The target is ATP synthase subunit delta from Cryomorphaceae.

Target sequence: MQQDSQVAIRYAKSLLDFALERKELEAVAADMALISQTCSNSKDLRQMLKSPIIKPEKKLTVIKEIFGGEIGSVTLNFLGVIAGKKRENILPEIANAFTTVYRKHLGIVSAEITSAVALSDNEREKAIAVVQGMGTGKVKLIEKIDKNIIGGFIIRVDDKQYDASVASRITALKRTFSKNHLQ

Starting minibinder sequence: MSEEEKEEAKLKILIRVAKMLRRLARQFQIEMEKHDESGELNPEVKAKMKKELSKKMKKALRKAIKEILQQ

A model of the two together, with the target as the first chain:
Amino acid sequence: MQQDSQVAIRYAKSLLDFALERKELEAVAADMALISQTCSNSKDLRQMLKSPIIKPEKKLTVIKEIFGGEIGSVTLNFLGVIAGKKRENILPEIANAFTTVYRKHLGIVSAEITSAVALSDNEREKAIAVVQGMGTGKVKLIEKIDKNIIGGFIIRVDDKQYDASVASRITALKRTFSKNHLQ
Amino acid sequence: MSEEEKEEAKLKILIRVAKMLRRLARQFQIEMEKHDESGELNPEVKAKMKKELSKKMKKALRKAIKEILQQ
């Protein structure tokens, strides 16, 4: 079970490297996202890919029939490679892993900012600077209004949270007294 | 109908449904990219778009099954 995930990551990294060499990274990323979403939405397709009864070349024929006119040659060649290695059964996992390694390669950080009222341009610039200080790369800012926020704003990056609200400062003091904070 | 003919028919249905889902996924990618570039894409809009996509996919699947059963 964990081996399929690690194998999928290795194939995804190889595809990333190859797409970079061919200068088709964005096209391959779009193709992998398309494959990932289509597989996610079709239980029958996922089951067909996992079938031990259907020969790999038949699975490849089906995959080409579904996607062949809609994906680029680099992606199409890659599908042939994984079928030749008898790894077509983990195509959905490979496509999902590619999205992850692709995002890491781009250094994209998505940040959700929650505030009581709409941010001013100055506040927005400050929020972007805070997120950029957390890592390198581009920042995609998502703004949200929550009237329950008492002054300031909350920044959520992936699964981490930075809270600059007045309520958060009071809560941090209470937390310090209530339990030992090692982080 | 032989077992081979039944299995081939099942694959044809699978391919037809998967092609419909692929087309919807592509259209969803295009719409998501347009809204992302405009700065209009927030979690609520994204969730609504995913909900509408799911409804369209269920409707397309039901329609595909009906057409196949009527043959």
């Amino acid at each position: 079970m964990q081996q399929d995930s690690q194998v999928a990551i290795r194939y995804a990294k190889s595809l990333l490297d190859f797409a970079l060499e061919r200068k088709e990274l964005e096209a391959v990323a779009a193709d992998m996202a398309l494959i990932s979403q289509t597989c996610s939405n079709s239980k029958d397709l996922r089951q067909m890919l996992k079938s031990p009864i259907i020969k790999p070349e038949k699975k490849l024929t089906v995959i080409k029939e579904i996607f062949g006119g809609e994906i680029g040659s680099v992606t199409l060649n890659f599908l042939g490679v994984i079928a030749g290695k008898k790894r077509e059964n983990i195509l959905p996992e490979i496509a999902n892993a590619f999205t992850t390694v692709y995002r890491k390669h781009l250094g994209i950080v998505s940040a959700e900012i929650t505030s009581a009222v709409a941010l001013s341009d100055n506040e927005r610039e400050k929020a972007i600077a805070v997120v950029q200080g957390m890592g390198t790369g581009k920042v995609k800012l998502i703004e949200k209004i929550d009237k329950n926020i008492i002054g300031g704003f909350i920044i959520r990056v992936d699964d981490k949270q930075y809270d600059a609200s007045v309520a958060s400062r009071i809560t941090a003091l209470k937390r310090t007294f209530s339990k030992n904070h090692l982080q | 109908m032989s077992e081979e003919e039944k299995e081939e028919a099942k694959l044809k249905i699978l391919i037809r449904v998967a092609k419909m889902l692929r087309r919807l996924a592509r259209q969803f990618q295009i719409e998501m990219e347009k809204h992302d570039e405009s700065g209009e894409l927030n979690p609520e809009v994204k969730a609504k778009m995913k909900k509408e996509l799911s409804k369209k996919m269920k409707k397309a699947l039901r329609k595909a099954i009906k057409e196949i059963l009527q043959q």

All structures and binding outcomes described here are computed predictions, not measurements.

## Variant 1: L53M and M57F

With L53M and M57F, the binder is predicted to grip the target about as well as the starting design. Both positions lie on its second helix. Phenylalanine packs against the target's N41 as methionine did, while position 53 gives up only a marginal contact with the target's Q37. The starting design remains the current lead.

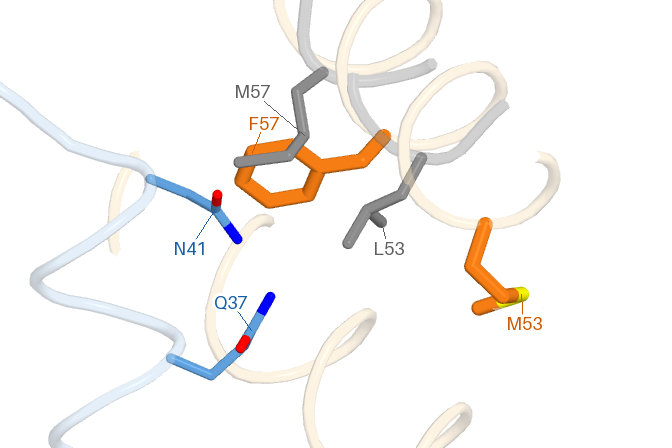
L53M and M57F near the target's Q37 and N41, with old side chains in gray, new ones in orange and target residues in blue. These views use one predicted model apiece and draw its polar contacts as dashes; some don't hold up in repeat predictions, and the text doesn't count them.

## Variant 2: K19E and M57T

The binder with K19E and M57T falls far short of the current lead in predicted binding, and cannot be placed reliably on the target. K19, on the first helix, had packed against the target's E65 and I66 and formed a salt bridge with E65. Glutamate would plausibly repel that partner, although the shorter threonine may also forfeit packing on the target's N41.

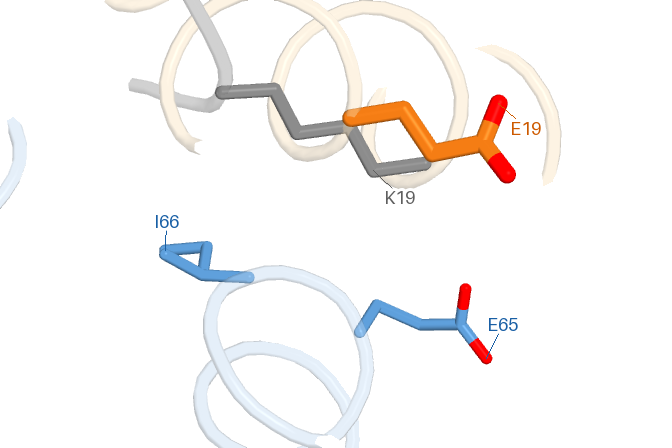
K19E beside the target's E65 and I66.

## Variant 3: K19R and L21Y

Carrying K19R and L21Y, the binder is expected to bind far less readily, and no dependable pose emerges. Arginine preserves the positive charge facing the target's E65, so suspicion falls on the tyrosine. It may be too bulky for the space where the binder's L21 meets the target's N41 and S42.

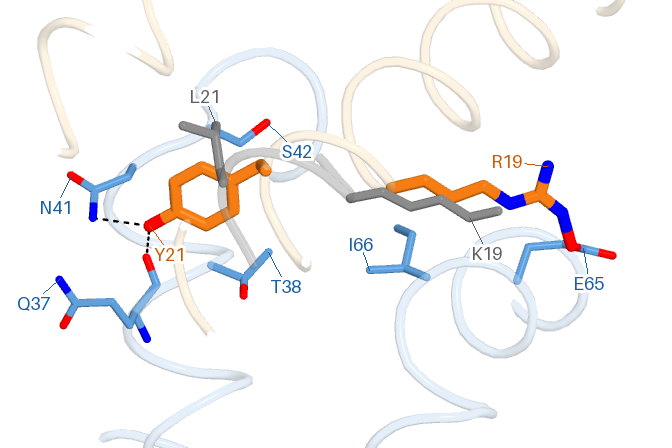
L21Y and K19R with the target's Q37, T38, N41, S42, E65 and I66.

## Variant 4: K19R and R22V

In this binder, K19R and R22V boost predicted binding. R19 hydrogen-bonds to the backbone of the target's E65 and packs on I66. V22 loses arginine's hydrogen bond to the target's I66 backbone, but keeps contact with L34, F67 and E70 and adds T38. A compact nonpolar residue probably suits this largely hydrophobic patch, and the binder's R26 also gains a salt bridge with the target's E70. Both mutations enter the new lead.

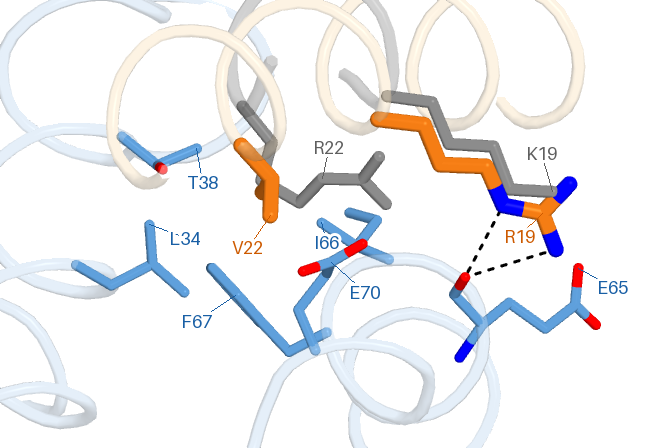
R22V and K19R against the target's L34, T38, E65, I66, F67 and E70.

## Variant 5: R19K and V22A

With R19K and V22A, the modelled grip is about that of the current lead, which stays in place. Lysine packs on the target's E65 and I66 without the backbone hydrogen bond, and alanine reaches only F67. This sequence differs from the start only at position 22, which suggests that removing the long arginine there matters more than valine's extra contacts.

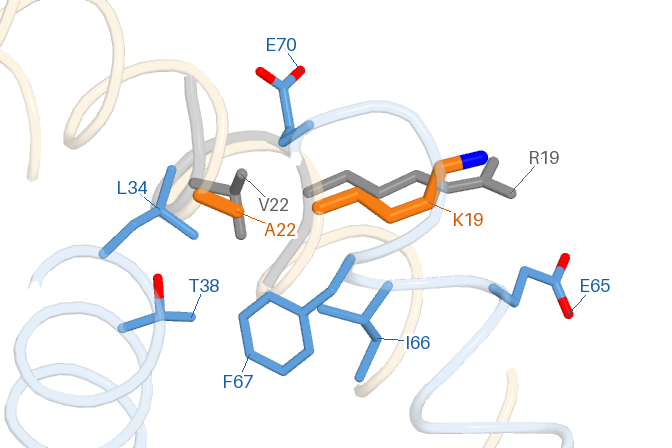
V22A and R19K with the target's L34, T38, E65, I66, F67 and E70.

## Variant 6: A25E and M57R

The binder with A25E and M57R matches the current lead in predicted binding and is not adopted. E25 adds the target's L34 to alanine's contact with Q37, while R57 keeps the target's N41 but leaves Q37. The salt bridge from the binder's R26 to the target's E70 disappears without evident net cost.

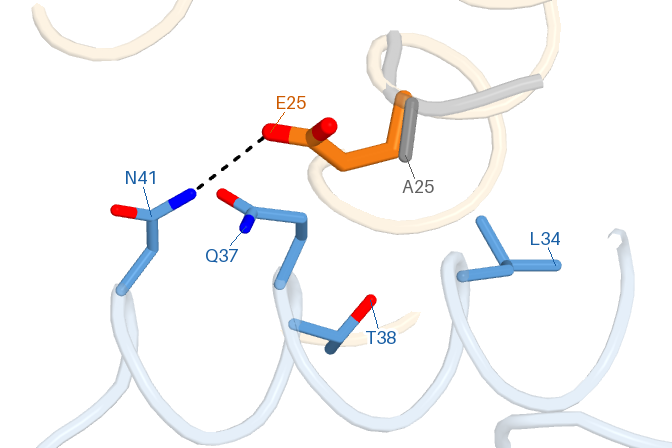
A25E near the target's L34, Q37, T38 and N41.

## Variant 7: R26L and K46A

Given R26L and K46A, the binder is predicted to bind less readily. Leucine still packs on the target's L34 and E70, but cannot reproduce arginine's salt bridges to D31 and E70 or its hydrogen bond to the E70 backbone. K46A removes a positive charge near the target's K140, which ought to help, so position 26 is the likelier source of the loss.

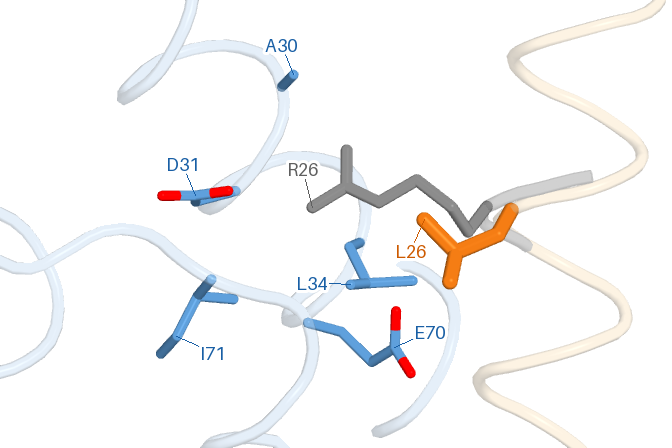
R26L among the target's A30, D31, L34, E70 and I71.

## Variant 8: M1P

M1P leaves computed binding essentially unaltered. Neither methionine nor proline at the binder's N-terminus makes lasting contact with the target, and the current lead is retained.

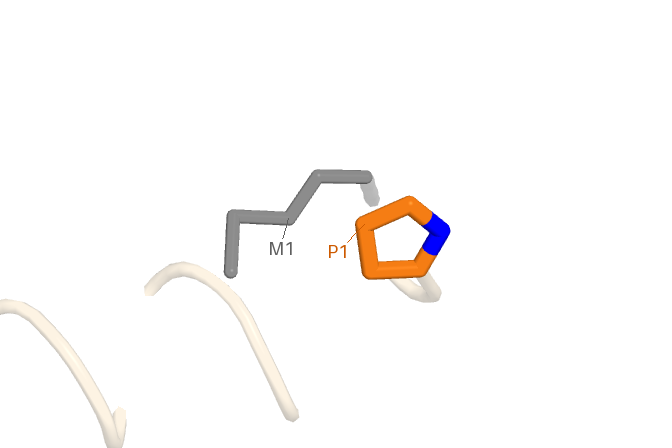
M1P, with no target residue near enough to be drawn.

## Variant 9: Q29L and E52R

With Q29L and E52R, the predicted grip is about the same, and neither is carried forward. Leucine trades glutamine's packing and backbone hydrogen bond at the target's A30 for nonpolar contact with A33 and L34, apparently an even exchange. Position 52 stays clear of the target, and the binder's R26 loses its salt bridge to the target's D31.

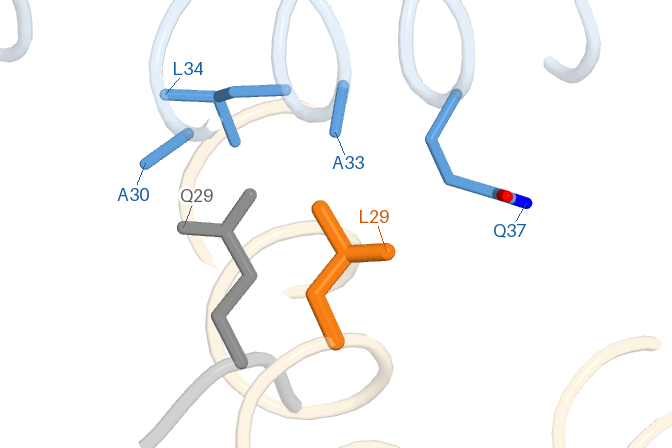
Q29L beside the target's A30, A33, L34 and Q37.

## Variant 10: I15M and L61F

The binder with I15M and L61F is predicted to underperform the current lead by a wide margin. I15 had packed on the target's V62, E65 and I66. Methionine misses I66, and the binder's L11 loses the target's V62, suggesting that the branched isoleucine fits this surface better. F61 may also contribute, since it brings an aromatic ring to the edge of the target's acidic D44.

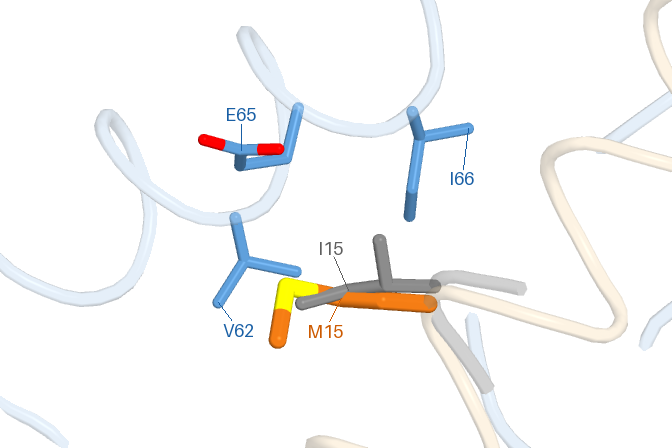
I15M against the target's V62, E65 and I66.

## Variant 11: E52R and L61R

Bearing E52R and L61R, the binder is expected to bind more readily. L61 had only grazed the target's N41, whereas arginine reaches from the second helix to form a salt bridge with the target's D44. The binder's K46 also moves away from the target's like-charged K140. R52 makes no sustained contact, so L61R is the more plausible contributor, though it is not tested alone. Both mutations pass into the new lead.

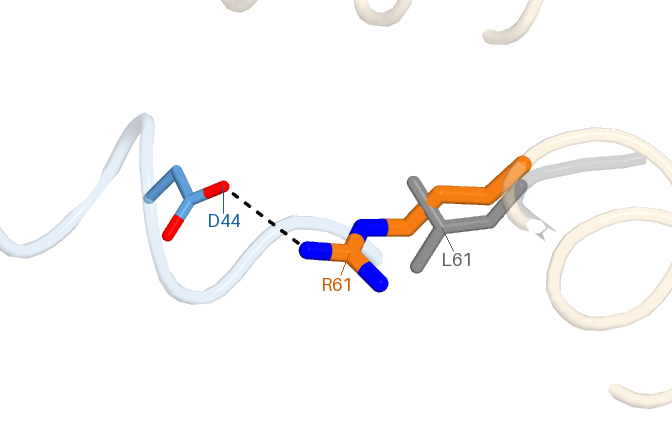
L61R and the target's D44, with the old binder laid onto the new pose.

## Variant 12: I15Y and R23Y

In this binder, I15Y and R23Y sharply reduce predicted binding and leave its placement uncertain. R23 had only brushed the target's E70, whereas I15 sat against V62, E65 and I66. Crowding by a tyrosine at position 15 is therefore the likelier explanation.

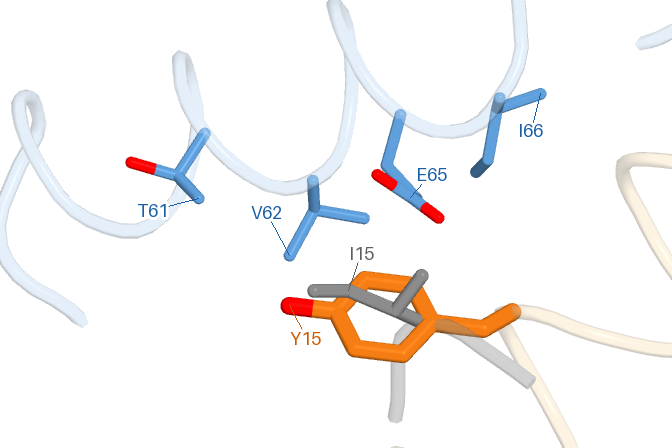
I15Y with the target's T61, V62, E65 and I66.

## Variant 13: F28K

With F28K, the binder grips about as well in the model, and the current lead stands. Lysine gives up most of the ring's packing on the target's Q37. The pose shifts and the binder's L53 meets the target's N41, which may compensate.

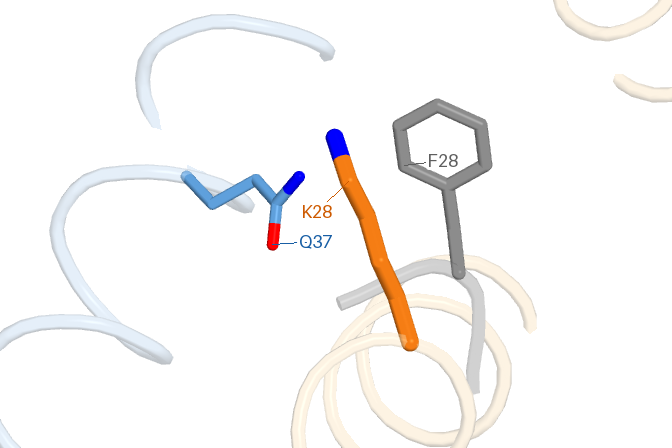
F28K near the target's Q37, with the old binder laid onto the new pose.

## Variant 14: R23Q and S38A

The binder with R23Q and S38A is predicted to equal the current lead, without replacing it. Position 23 still only skims the target's E70, and the binder's position 38 stays off the interface. The salt bridge between the binder's R61 and the target's D44 is lost, so that pair may not be indispensable.

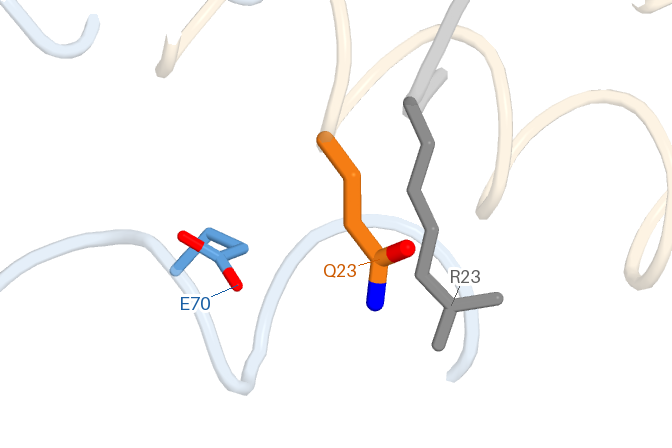
R23Q beside the target's E70.

## Variant 15: R19K and G39H

Carrying R19K and G39H, the binder is expected to bind less readily. Lysine keeps arginine's contact with the target's I66 and forms a salt bridge with E65, while position 39 remains away from the target. These contacts do not explain the decline. As lysine was tolerated in variant 5, losing a flexible glycine from the binder's loop is a possible cause.

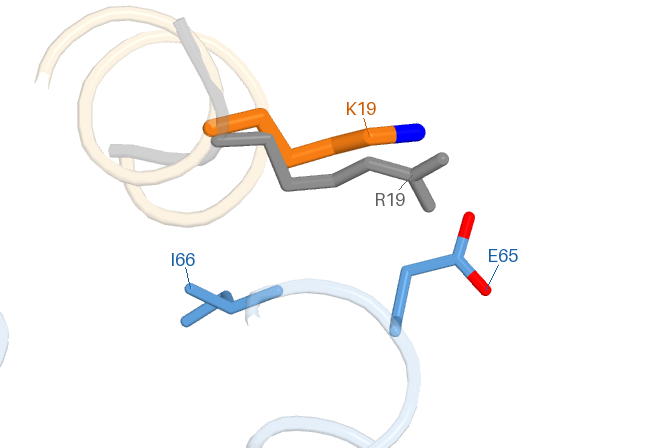
R19K with the target's E65 and I66, the old binder laid onto the new pose.

## Variant 16: F28V and E40R

Together, F28V and E40R reduce computed binding. Valine loses phenylalanine's contact with the target's Q37, and R40, in the binder's loop, gains only a glancing approach to the target's D121. The binder's L11 also leaves the target's V62. Since lysine was tolerated at position 28, loss of the ring alone seems an insufficient explanation.

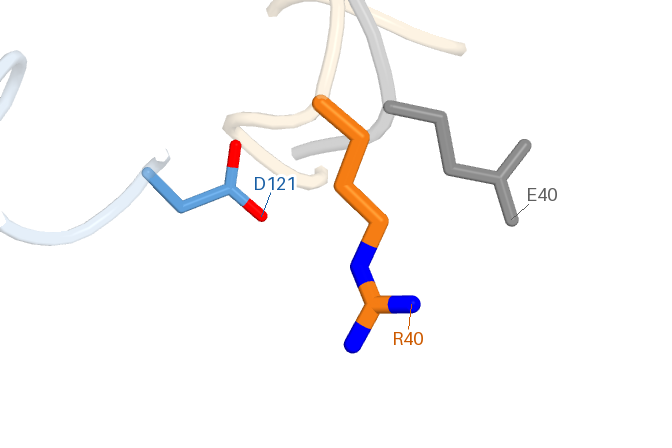
E40R near the target's D121, with the old binder laid onto the new pose.

## Variant 17: A18G

With A18G, the binder is predicted to grip the target better. Alanine had packed on the target's I66, which glycine scarcely reaches. The binder's V22 now contacts that isoleucine, and its R19 gains a salt bridge with the target's E65. Although glycine usually destabilizes helices, removing the methyl group may let the first helix settle more favorably on the target. This variant becomes the current lead.

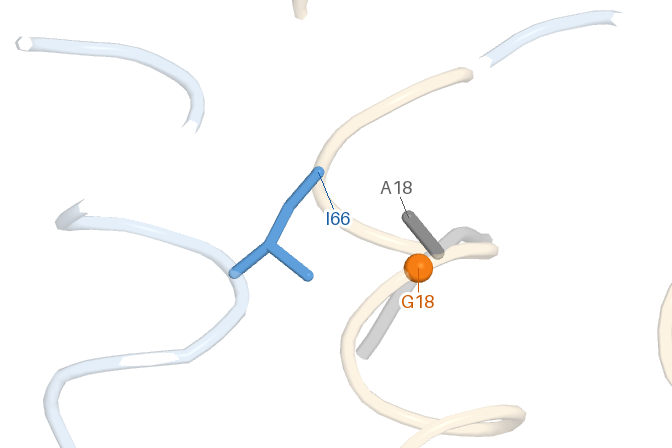
A18G beside the target's I66.

## Variant 18: S54L and M57F

The binder with S54L and M57F underperforms the current lead in predicted binding. Position 54 still just grazes the target's N41, and position 57 still packs on it. However, the binder's L11 loses the target's V62, and its R26 loses the salt bridge to E70. M57F was tolerated in variant 1, so the leucine, or the combined bulk, may disturb how the helices sit.

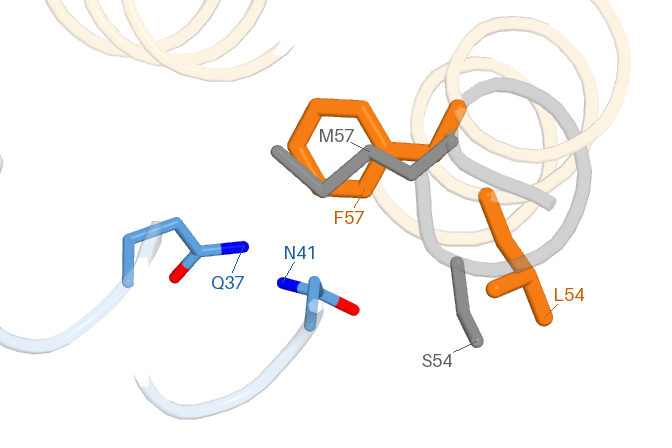
M57F and S54L near the target's Q37 and N41.

## The final design and the target's preferences

The best design overall is variant 17, which carries A18G, K19R, R22V, E52R and L61R. Its interface is modelled with confidence, and its predicted binding is far better than that of the starting design.

Final sequence: MSEEEKEEAKLKILIRVGRMLVRLARQFQIEMEKHDESGELNPEVKAKMKKRLSKKMKKARRKAIKEILQQ

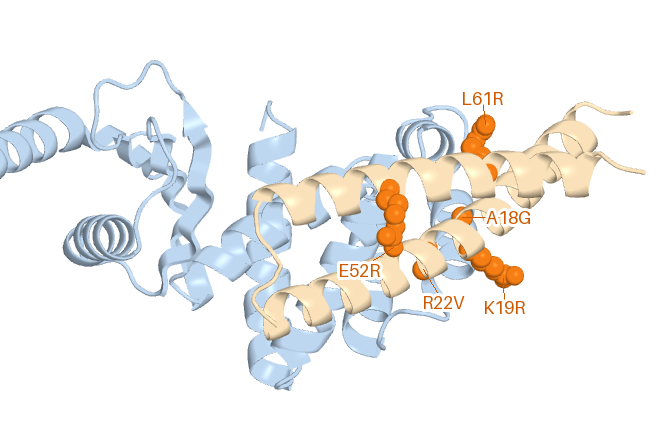
The final complex, with the target in pale blue, the binder in pale orange and the side chains that differ from the start as orange spheres.

The predictions favor a first helix that lays compact nonpolar residues along the target's helical face. The binder's L11 and I15 cover the surface around the target's V62, and its L14 meets the target's D44, L45 and M48. Beside the target's I66 and F67, small residues are preferred: glycine at binder position 18, the only gain traced to a single mutation, and valine or alanine at 22.

Around this core, the predictions favor positive side chains facing the target's acids: arginine or lysine at binder position 19 for E65, arginine at 26 for D31 and E70, and probably arginine at 61 for D44. The binder's E8 supplies the opposite pairing with the target's K58. Binder positions 25, 29 and 57 accept varied chemistry.

The changes to avoid are inferred from paired mutations and are thus less certain. They are methionine or tyrosine at binder position 15, tyrosine at 21, a negative charge at 19, loss of the arginine at 26 and, more tentatively, replacement of the loop glycine at 39 or added bulk at 54.